The target is a polyhydroxyalkanoic acid system family protein from Burkholderiales.

Target sequence: MPVLHIRRSHALGLDRARELAARWTAEAEARFGMRCSPQPGEGADIVRFQRSGVQGELRVAADCFSLEARLGLVLGAFAPRIQAEIEANLDQLLAGEAGLPPATP

Starting nanobody, numbered sequentially along its chain: QVQLQESGGGLVQAGGSLRLSCAKSGRTFTIFVVGWFRQAPGKEREFVAAILWSDAITNYADSVKGRFTILRDKGMNTAYLQMNSLEPEDTAVYYCAAEDSERSGSFDEVFWGQGTQVTVSS

Folding the sequences together gives this model.
């Protein structure tokens, strides 16, 4: 059963990182039926997320995003693809903080 | 009750073809991903192929790549495994498995079929 580990450093500060995390988790809820449960903390937030076949958490800190996810048996067949897509999405999200995001797909 | 039913197994000579079907019955989940697994006598169950239900993205075990094709028909709630160029090493019980898109399901809930025997003779 594969476990994904994804980490990206940034210099956004906690307030801005929370805004990006909220957008990212809202997209996950809308597109993938993910149930996200944010748990704010003093220096970092933990957003737990789950659906059938996926369970994990996103750590939101002033200087990084850290994601750990476990995949179910069947969905795990796509683990490398899922990891690459999450990494690309997060990289695009962080690059958008230096400029405007794309207007349309 | 959620039920997956495989069909299409049987005896075939090496080099031949079979198409397996995996049909969902019941109304308790919406298919998110379907996979085929197989188990030969004395071996552990191994992954064969999987398909994401919404966009038909696929993945295959190296041992079947180029010979097997997984397909789905959303209207029929059915997945298929087209098996070409069969070899005696493909002999196994083939199982379909599905994970639903329902948010209330448990993390590790997998719905399995009963299995269908495929026997490839030389």
């Amino acid at each position: 059963m594969p476990v994904l580990h994804i980490r990206r450093s940034h210099a956004l500060g906690l307030d801005r990182a929370r805004e990006l995390a909220a957008r990212w988790t809202a997209e996950a809820e809308a597109r993938f039926g993910m149930r996200c449960s944010p748990q704010p903390g003093e220096g970092a937030d933990i957003v737990r997320f789950q659906r059938s076949g996926v369970q994990g958490e996103l750590r939101v800190a002033a200087d990084c995003f850290s994601l750990e996810a476990r995949l179910g048996l069947v969905l795990g067949a796509f683990a490398p693809r899922i990891q690459a897509e999450i990494e690309a999405n997060l990289d695009q999200l962080l690059a958008g903080e230096a400029g405007l995001p794309p207007a349309t797909p | 009750q959620v039920q997956l039913q495989e069909s299409g197994g049987g005896l075939v000579q090496a080099g031949g073809s079979l198409r397996l079907s995996c049909a969902k019955s019941g109304r308790t989940f919406t298919i998110f991903v379907v996979g085929w697994f197989r188990q030969a006598p004395g071996k552990e169950r191994e992954f064969v192929a999987a398909i994401l239900w919404s966009d038909a993205i696929t993945n295959y075990a190296d041992s079947v790549k180029g010979r097997f094709t997984i397909l789905r028909d959303k209207g029929m709630n059915t997945a298929y495994l087209q098996m070409n160029s069969l070899e005696p090493e493909d002999t196994a019980v083939y199982y379909c498995a599905a994970e639903d898109s329902e948010r209330s399901g448990s993390f590790d809930e997998v719905f399995w079929g009963q299995g269908t025997q495929v026997t490839v003779s030389s």

All structures and binding effects described here are computed predictions, not experimental measurements.

## Mutant 1: the start of CDR3

What happens with Glu99→Thr, Glu102→Asp and Arg103→Pro? In the parent, the best binder so far, Glu99 hydrogen-bonds to the backbone of target Leu73, Val74 and Leu75, and Arg103 to that of target Gly33 and Met34. Glu102 grazes target Ser52.

Predicted stability is about the same, and the parent stays. Thr99 only rests against target Val74, but Asp102 and Pro103 form backbone hydrogen bonds with target Ser52, which may offset the lost bonds.

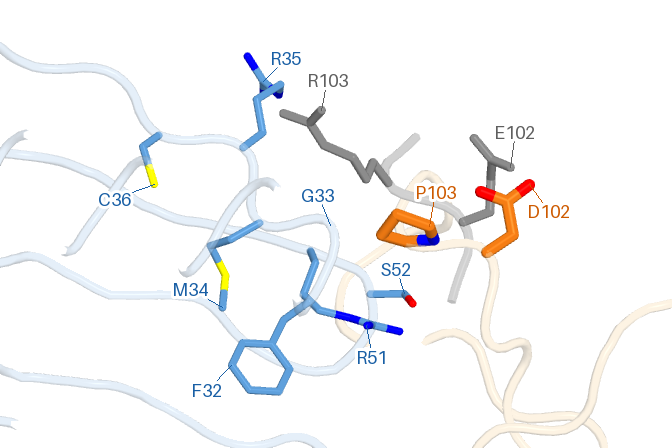
Arg103→Pro and Glu102→Asp near target Gly33, Arg51 and Ser52, with old side chains gray, new ones orange and target residues blue. In every panel, a dashed line is a polar contact in that particular model; a bond that most other predictions lack is treated as absent in the text.

## Mutant 2: three larger side chains

Binder Val33 sits against target Val74, Leu75 and Phe78, while Ala97 skims target Val74 and Ser106 skims target Ser52 and Gly53. How do Val33→Phe, Ala97→Gln and Ser106→Arg fare?

They bring a large predicted loss and are dropped. No reliable pose emerges, so crowding around target Val74 is only a plausible explanation.

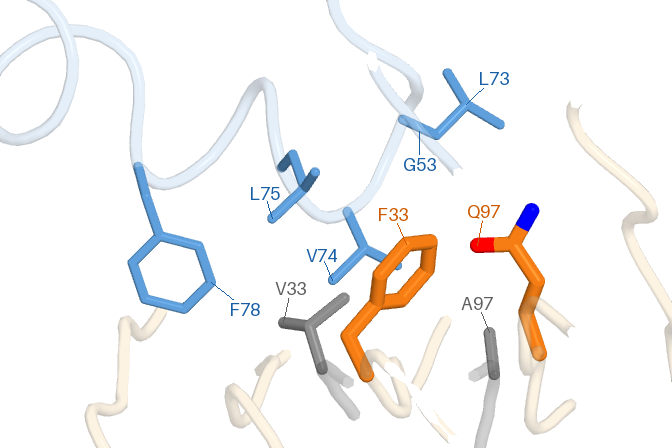
Val33→Phe and Ala97→Gln beside target Val74, Leu75 and Phe78.

## Mutant 3: around target Phe78

What about Val33→Ile, Ile57→Glu and Thr58→Phe? Binder Val33 and Ile57 both meet target Phe78, with Ile57 also reaching target Arg81, while Thr58 hardly makes contact.

This set is predicted to destabilize the complex and is discarded. Ile33 keeps valine's partners, but Glu57 only brushes target Phe78, suggesting a cost for removing nonpolar cover from that ring.

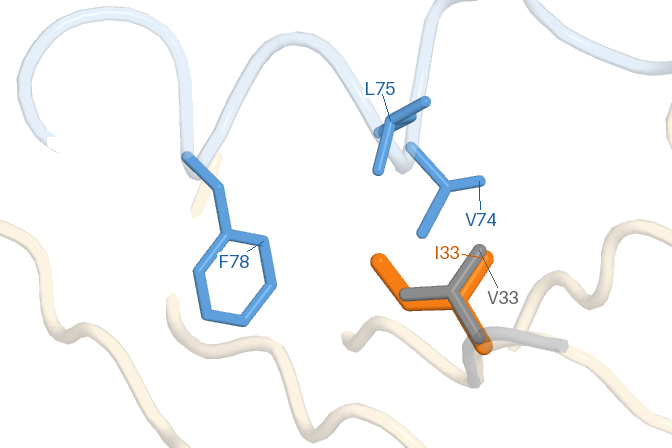
Val33→Ile with target Val74, Leu75 and Phe78.

## Mutant 4: three polar positions

Binder Asn59 hydrogen-bonds to the backbone of target Ala77, Ser101 grazes target Arg51, and Arg103 bonds to target Gly33 and Met34. What follows from Asn59→Leu, Ser101→Ile and Arg103→Gly?

The result is a predicted loss, so the parent remains. Leu59 lies against target Ala77 and Phe78 without a hydrogen bond, and Gly103 has no lasting contact. Giving up interactions at both sites may be the cause.

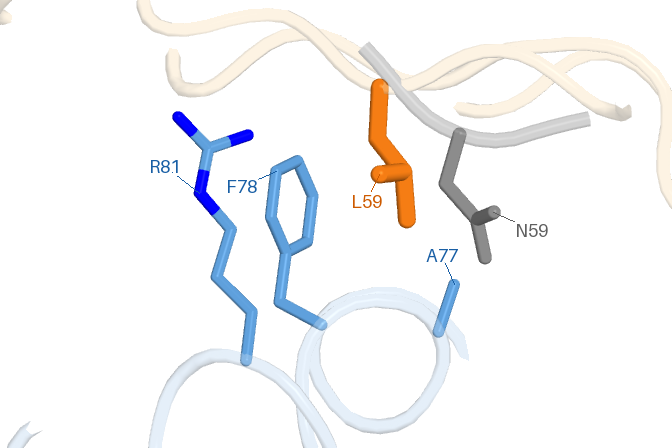
Asn59→Leu near target Ala77, Phe78 and Arg81.

## Mutant 5: CDR2 and position 109

Do Ile57→Val, Thr58→Glu and Glu109→Met matter? Binder Ile57 contacts target Phe78 and Arg81, Thr58 skims the same ring, and Glu109 has no regular partner.

The mutant is predicted to be roughly neutral and is not kept. Val57 retains both contacts, so a smaller nonpolar side chain seems sufficient. The other positions remain peripheral.

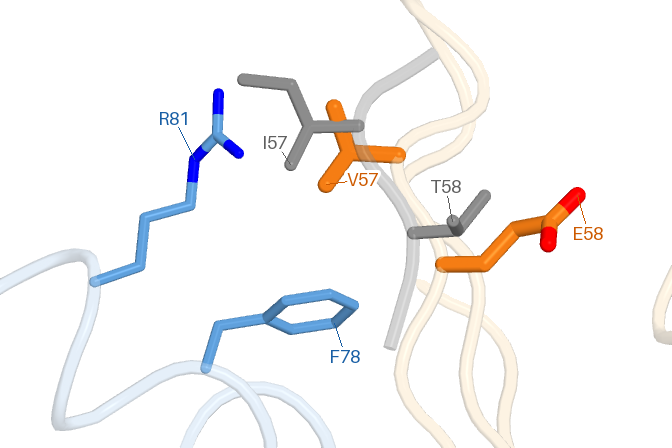
Ile57→Val and Thr58→Glu beside target Phe78 and Arg81.

## Mutant 6: positions 59, 101 and 103

What if the mutations are Asn59→Asp, Ser101→Gly and Arg103→Tyr? Again, Asn59 starts out bonded to target Ala77 and Arg103 to target Gly33 and Met34, with Ser101 at the margin.

Predicted stability hardly moves, leaving the parent in place. Asp59 loses its hydrogen bond, but Tyr103 lies along target Gly33, Met34 and Arg35, and binder Gly105 gains a backbone hydrogen bond to target Gln50. These contacts may compensate.

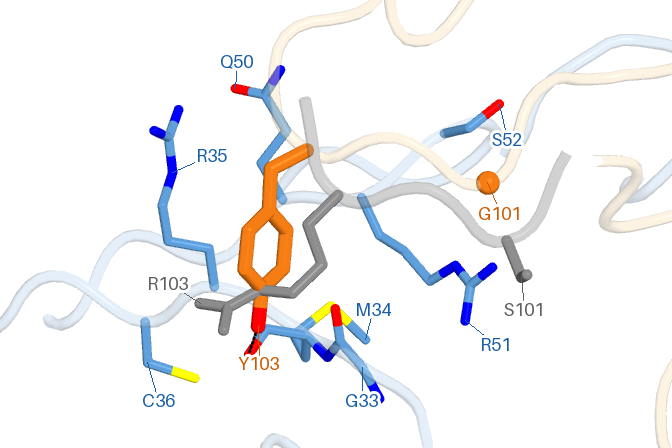
Arg103→Tyr and Ser101→Gly near target Gly33, Met34, Arg35 and Arg51.

## Mutant 7: an acid at 107

Binder Phe107 nestles among target Met1, Gly53, Val54, Gln55, Arg70 and Leu71, whereas Val34 and Ser101 scarcely reach the target. What do Val34→Ile, Ser101→Gly and Phe107→Glu do?

They leave predicted stability about level and are not adopted. Glu107 holds none of the ring's contacts, while binder Phe37 picks up target Val74. The contacts do not explain why so little changes.

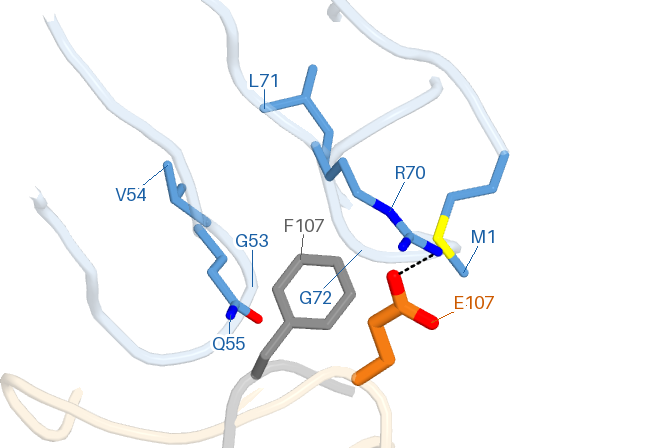
Phe107→Glu with target Met1, Val54, Gln55, Arg70 and Leu71.

## Mutant 8: a lysine at 59

How does the complex respond to Asn59→Lys, Ala97→Pro and Ser101→Gly? Asn59 bonds to target Ala77, while Ala97 and Ser101 lightly touch target Val74 and Arg51, respectively.

No clear change is predicted, and the parent continues. Lys59 leans on target Ala77 and Phe78, so its long side chain may make up for the missing hydrogen bond.

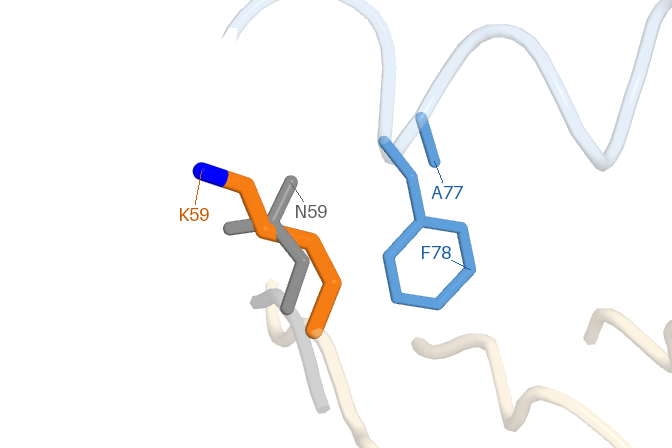
Asn59→Lys beside target Ala77 and Phe78.

## Mutant 9: two phenylalanines

Binder Phe32 contacts target Arg51 and Leu75, Phe107 occupies the site around target Val54, and Glu109 lacks a steady partner. Where do Phe32→Thr, Phe107→Tyr and Glu109→Leu lead?

They lead to a predicted loss and are set aside. Thr32 loses target Leu75, and Tyr107 keeps only target Val54 and Gln55. Thinner packing at either site could be responsible.

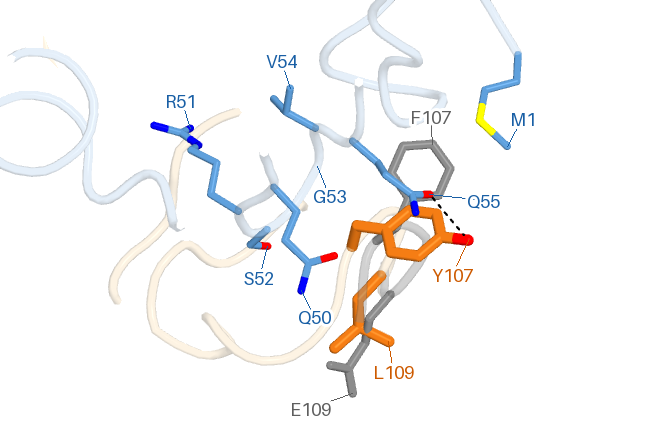
Phe107→Tyr and Glu109→Leu with target Met1 and Gln50 through Gln55.

## Mutant 10: charges and a ring in CDR3

What if Phe107→Tyr comes with Asp100→Lys and Glu102→Asp instead? Both original acids graze target Ser52, and Phe107 sits in its site around target Val54.

This combination is predicted to stabilize the complex and becomes the parent. Lys100 and Asp102 make backbone hydrogen bonds with target Ser52, while Tyr107 preserves the ring's packing. A better-seated loop may explain the gain, though no single mutation can take the credit.

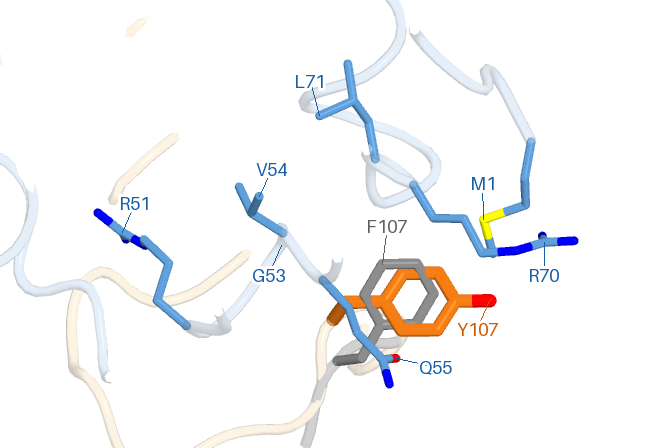
Phe107→Tyr among target Met1, Gly53, Val54, Gln55, Arg70 and Leu71.

## Mutant 11: the middle of CDR3

Binder Ser101 skims target Arg51, Arg103 bonds to target Met34, and Tyr107 fills the site around target Val54. What comes of Ser101→Thr, Arg103→Lys and Tyr107→Asp?

A predicted loss follows, and the parent stands. Asp107 disengages, Lys103 merely brushes target Arg35, and binder Asp102 loses its bond to target Ser52. An acid at 107 is tolerated in mutant 7, so the wider loosening of the loop may matter more.

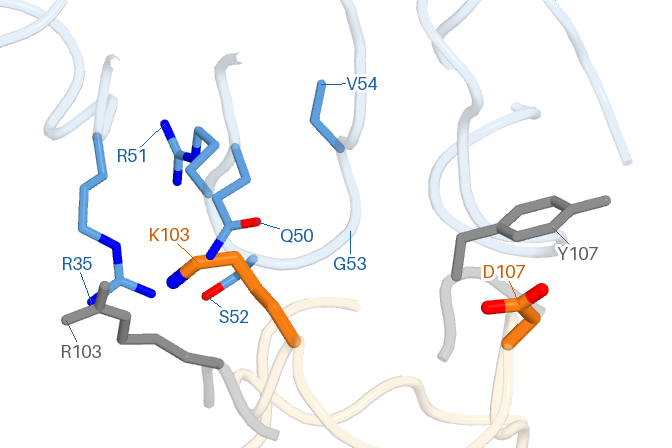
Tyr107→Asp and Arg103→Lys near target Arg35 and Gln50 through Val54, with the parent laid onto the mutant's pose.

## Mutant 12: around target Val74

What is the effect of Phe32→Tyr, Gly35→Tyr and Glu99→Val? Binder Phe32 meets target Arg51 and Leu75, Gly35 just reaches target Val74, and Glu99 bonds to the target backbone from Leu73 to Leu75.

The mutations are predicted to destabilize the complex severely and are rejected. The binder cannot be placed with confidence. Since mutant 1 tolerates losing Glu99's bonds, added bulk at binder position 35 is a reasonable but unproven suspect.

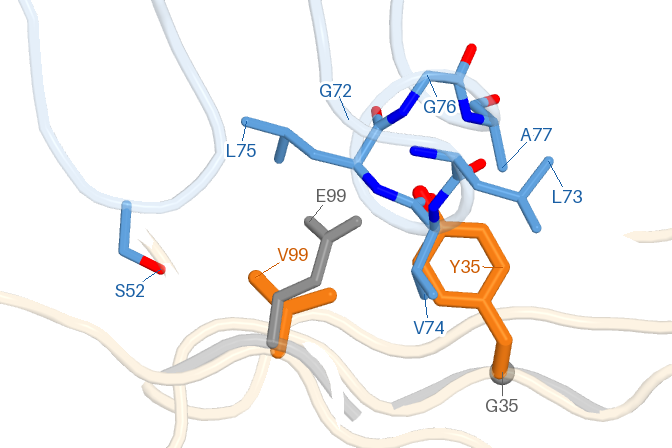
Glu99→Val and Gly35→Tyr near target Leu73, Val74 and Leu75, with the mutant laid onto the parent's pose.

## Mutant 13: positions 107, 108 and 110

Binder Tyr107 packs broadly around target Val54, Asp108 grazes target Met1, and Val110 grazes target Leu73 and Val74. How do Tyr107→Thr, Asp108→Gly and Val110→Glu turn out?

They give a predicted loss and are not retained. Glu110 gains a hydrogen bond to the backbone of target Leu73, but Thr107 keeps only target Gln55. Binder Ile57 also loses target Phe78, and Asp102 its bond to target Ser52, which together probably outweigh the new bond.

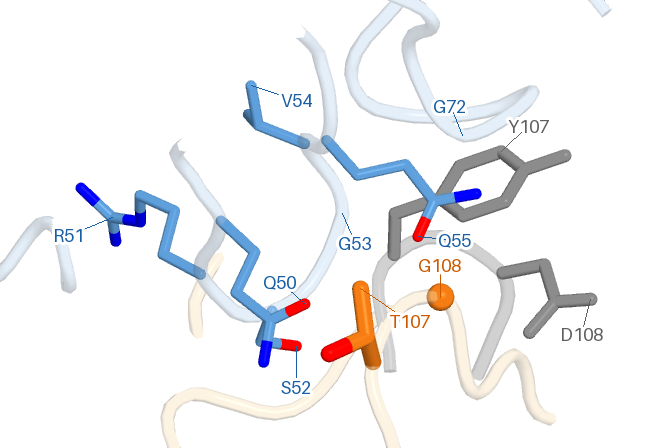
Tyr107→Thr and Asp108→Gly beside target Gln50 through Gln55.

## Mutant 14: redistributing bulk

What happens with Val33→Trp, Ala50→Gly and Ser101→Pro? Binder Val33 and Ala50 both rest on target Phe78, and Ser101 lightly touches target Arg51.

The predicted loss is large, and the parent is kept. There is no dependable pose to inspect. Tryptophan may be too big for valine's space, although proline could also distort CDR3.

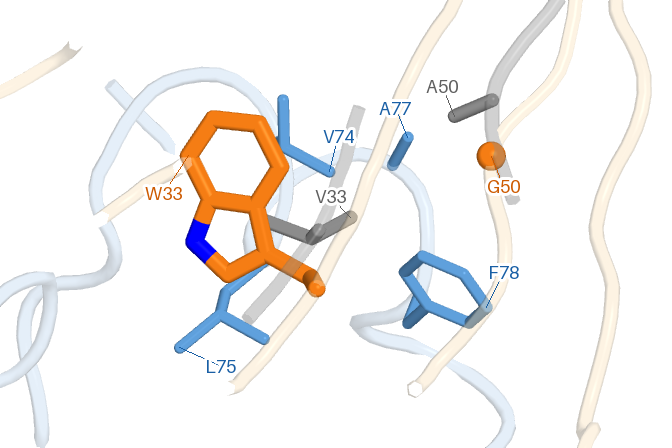
Val33→Trp and Ala50→Gly with target Val74, Leu75, Ala77 and Phe78.

## Mutant 15: one change in each loop

Binder Val33 and Ile57 share target Phe78, and Asp108 skims target Met1. How does a mutant with Val33→Phe, Ile57→Met and Asp108→Ser compare?

It is predicted to destabilize the complex greatly and is dropped. Like the other mutants with an aromatic residue at binder position 33, it has no trustworthy pose, which strengthens the inference that space there is limited.

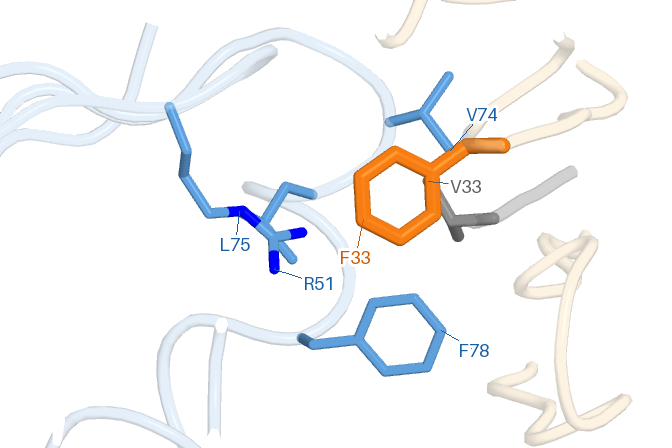
Val33→Phe near target Arg51, Val74, Leu75 and Phe78.

## Mutant 16: nonpolar residues in CDR3

What do Lys100→Val, Gly105→Ile and Ser106→Pro bring? Binder Lys100 lies against target Ser52 and bonds to it through the backbone, while Gly105 and Ser106 only skirt that target loop.

They bring a predicted gain, and this mutant becomes the parent. Val100 keeps the backbone bond, and binder Phe32 shifts from target Arg51 to Ser52, though Glu99 loses its bond to target Leu75. Ile105 and Pro106 make no persistent contact. The contacts offer no clear explanation, but replacing glycine and adding proline may stiffen the loop.

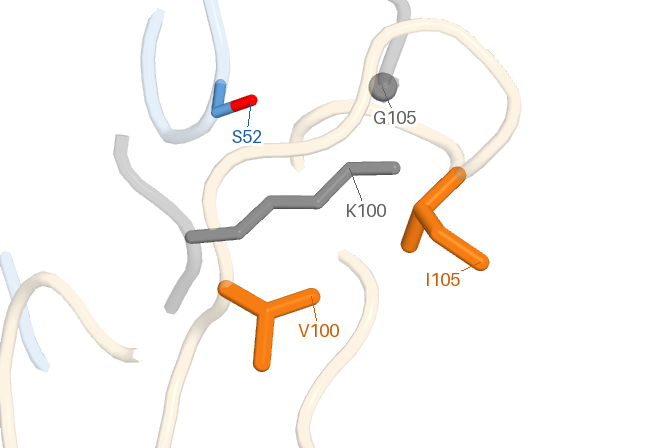
Lys100→Val and Gly105→Ile with target Ser52.

## Mutant 17: an arginine at 32

Binder Phe32 now contacts target Ser52, Gly53 and Leu75, Thr58 grazes target Phe78, and Tyr107 packs around target Val54. What results from Phe32→Arg, Thr58→Asp and Tyr107→Phe?

The outcome is a predicted loss, so the parent stays. Arg32 hydrogen-bonds to target Ser52 but gives up Leu75, and binder Asp102 loses its bond to that serine. Phe107 remains well packed, which points tentatively to position 32.

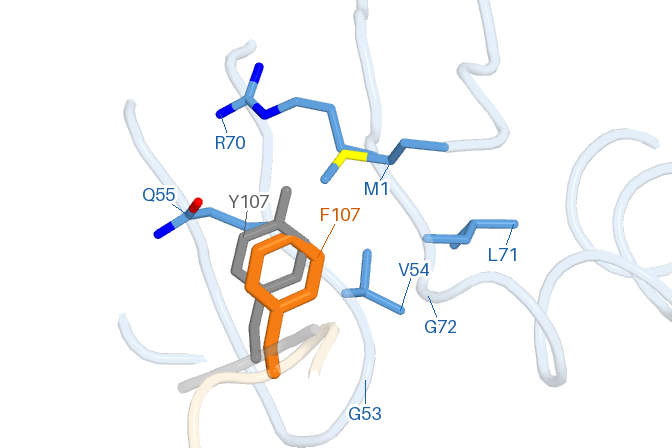
Tyr107→Phe among target Met1, Gly53, Val54, Gln55, Arg70 and Leu71.

## What the target asks of a binder

The best design is mutant 16, a large predicted gain over the start. It carries Asp100→Val, Glu102→Asp, Gly105→Ile, Ser106→Pro and Phe107→Tyr.

Final sequence: QVQLQESGGGLVQAGGSLRLSCAKSGRTFTIFVVGWFRQAPGKEREFVAAILWSDAITNYADSVKGRFTILRDKGMNTAYLQMNSLEPEDTAVYYCAAEVSDRSIPYDEVFWGQGTQVTVSS

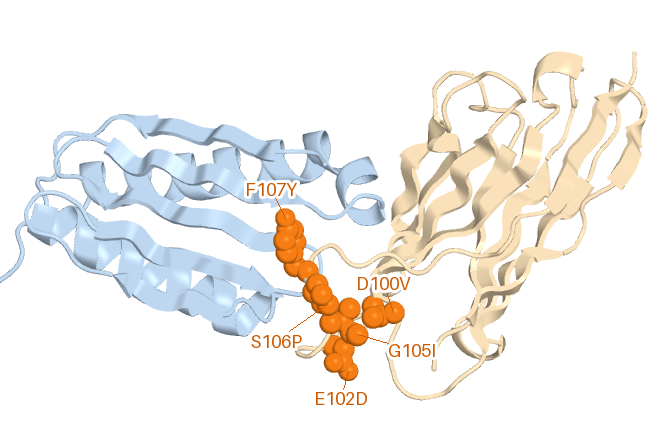
The final complex, with the target pale blue, the binder pale orange and side chains that differ from the start as orange spheres.

The predictions favor compact nonpolar side chains around target Phe78, supplied by binder Val33, Ala50, Leu52 and Ile57, with valine also tolerated at 57. Binder Phe32 covers target Leu75, while framework Phe37 and Trp112 meet target Leu73 and Phe47 meets target Ala77. Binder Asn59 and Glu99 add hydrogen bonds to the target backbone, though both appear replaceable in some combinations.

In CDR3, the predictions favor backbone hydrogen bonds from positions 100 and 102 to target Serre52's loop, specifically to Ser52 itself, and perhaps a stiffer turn at 105 and 106. An aromatic ring at 107 gives the broadest packing, although one mutant loses it without a predicted cost.

Because the mutations come in groups, each single-position lesson is an inference. With that caution, the predictions argue against aromatic bulk at binder positions 33 and 35, an acid at 57, polar replacements for Phe32, and changes that pull CDR3 away from target Ser52.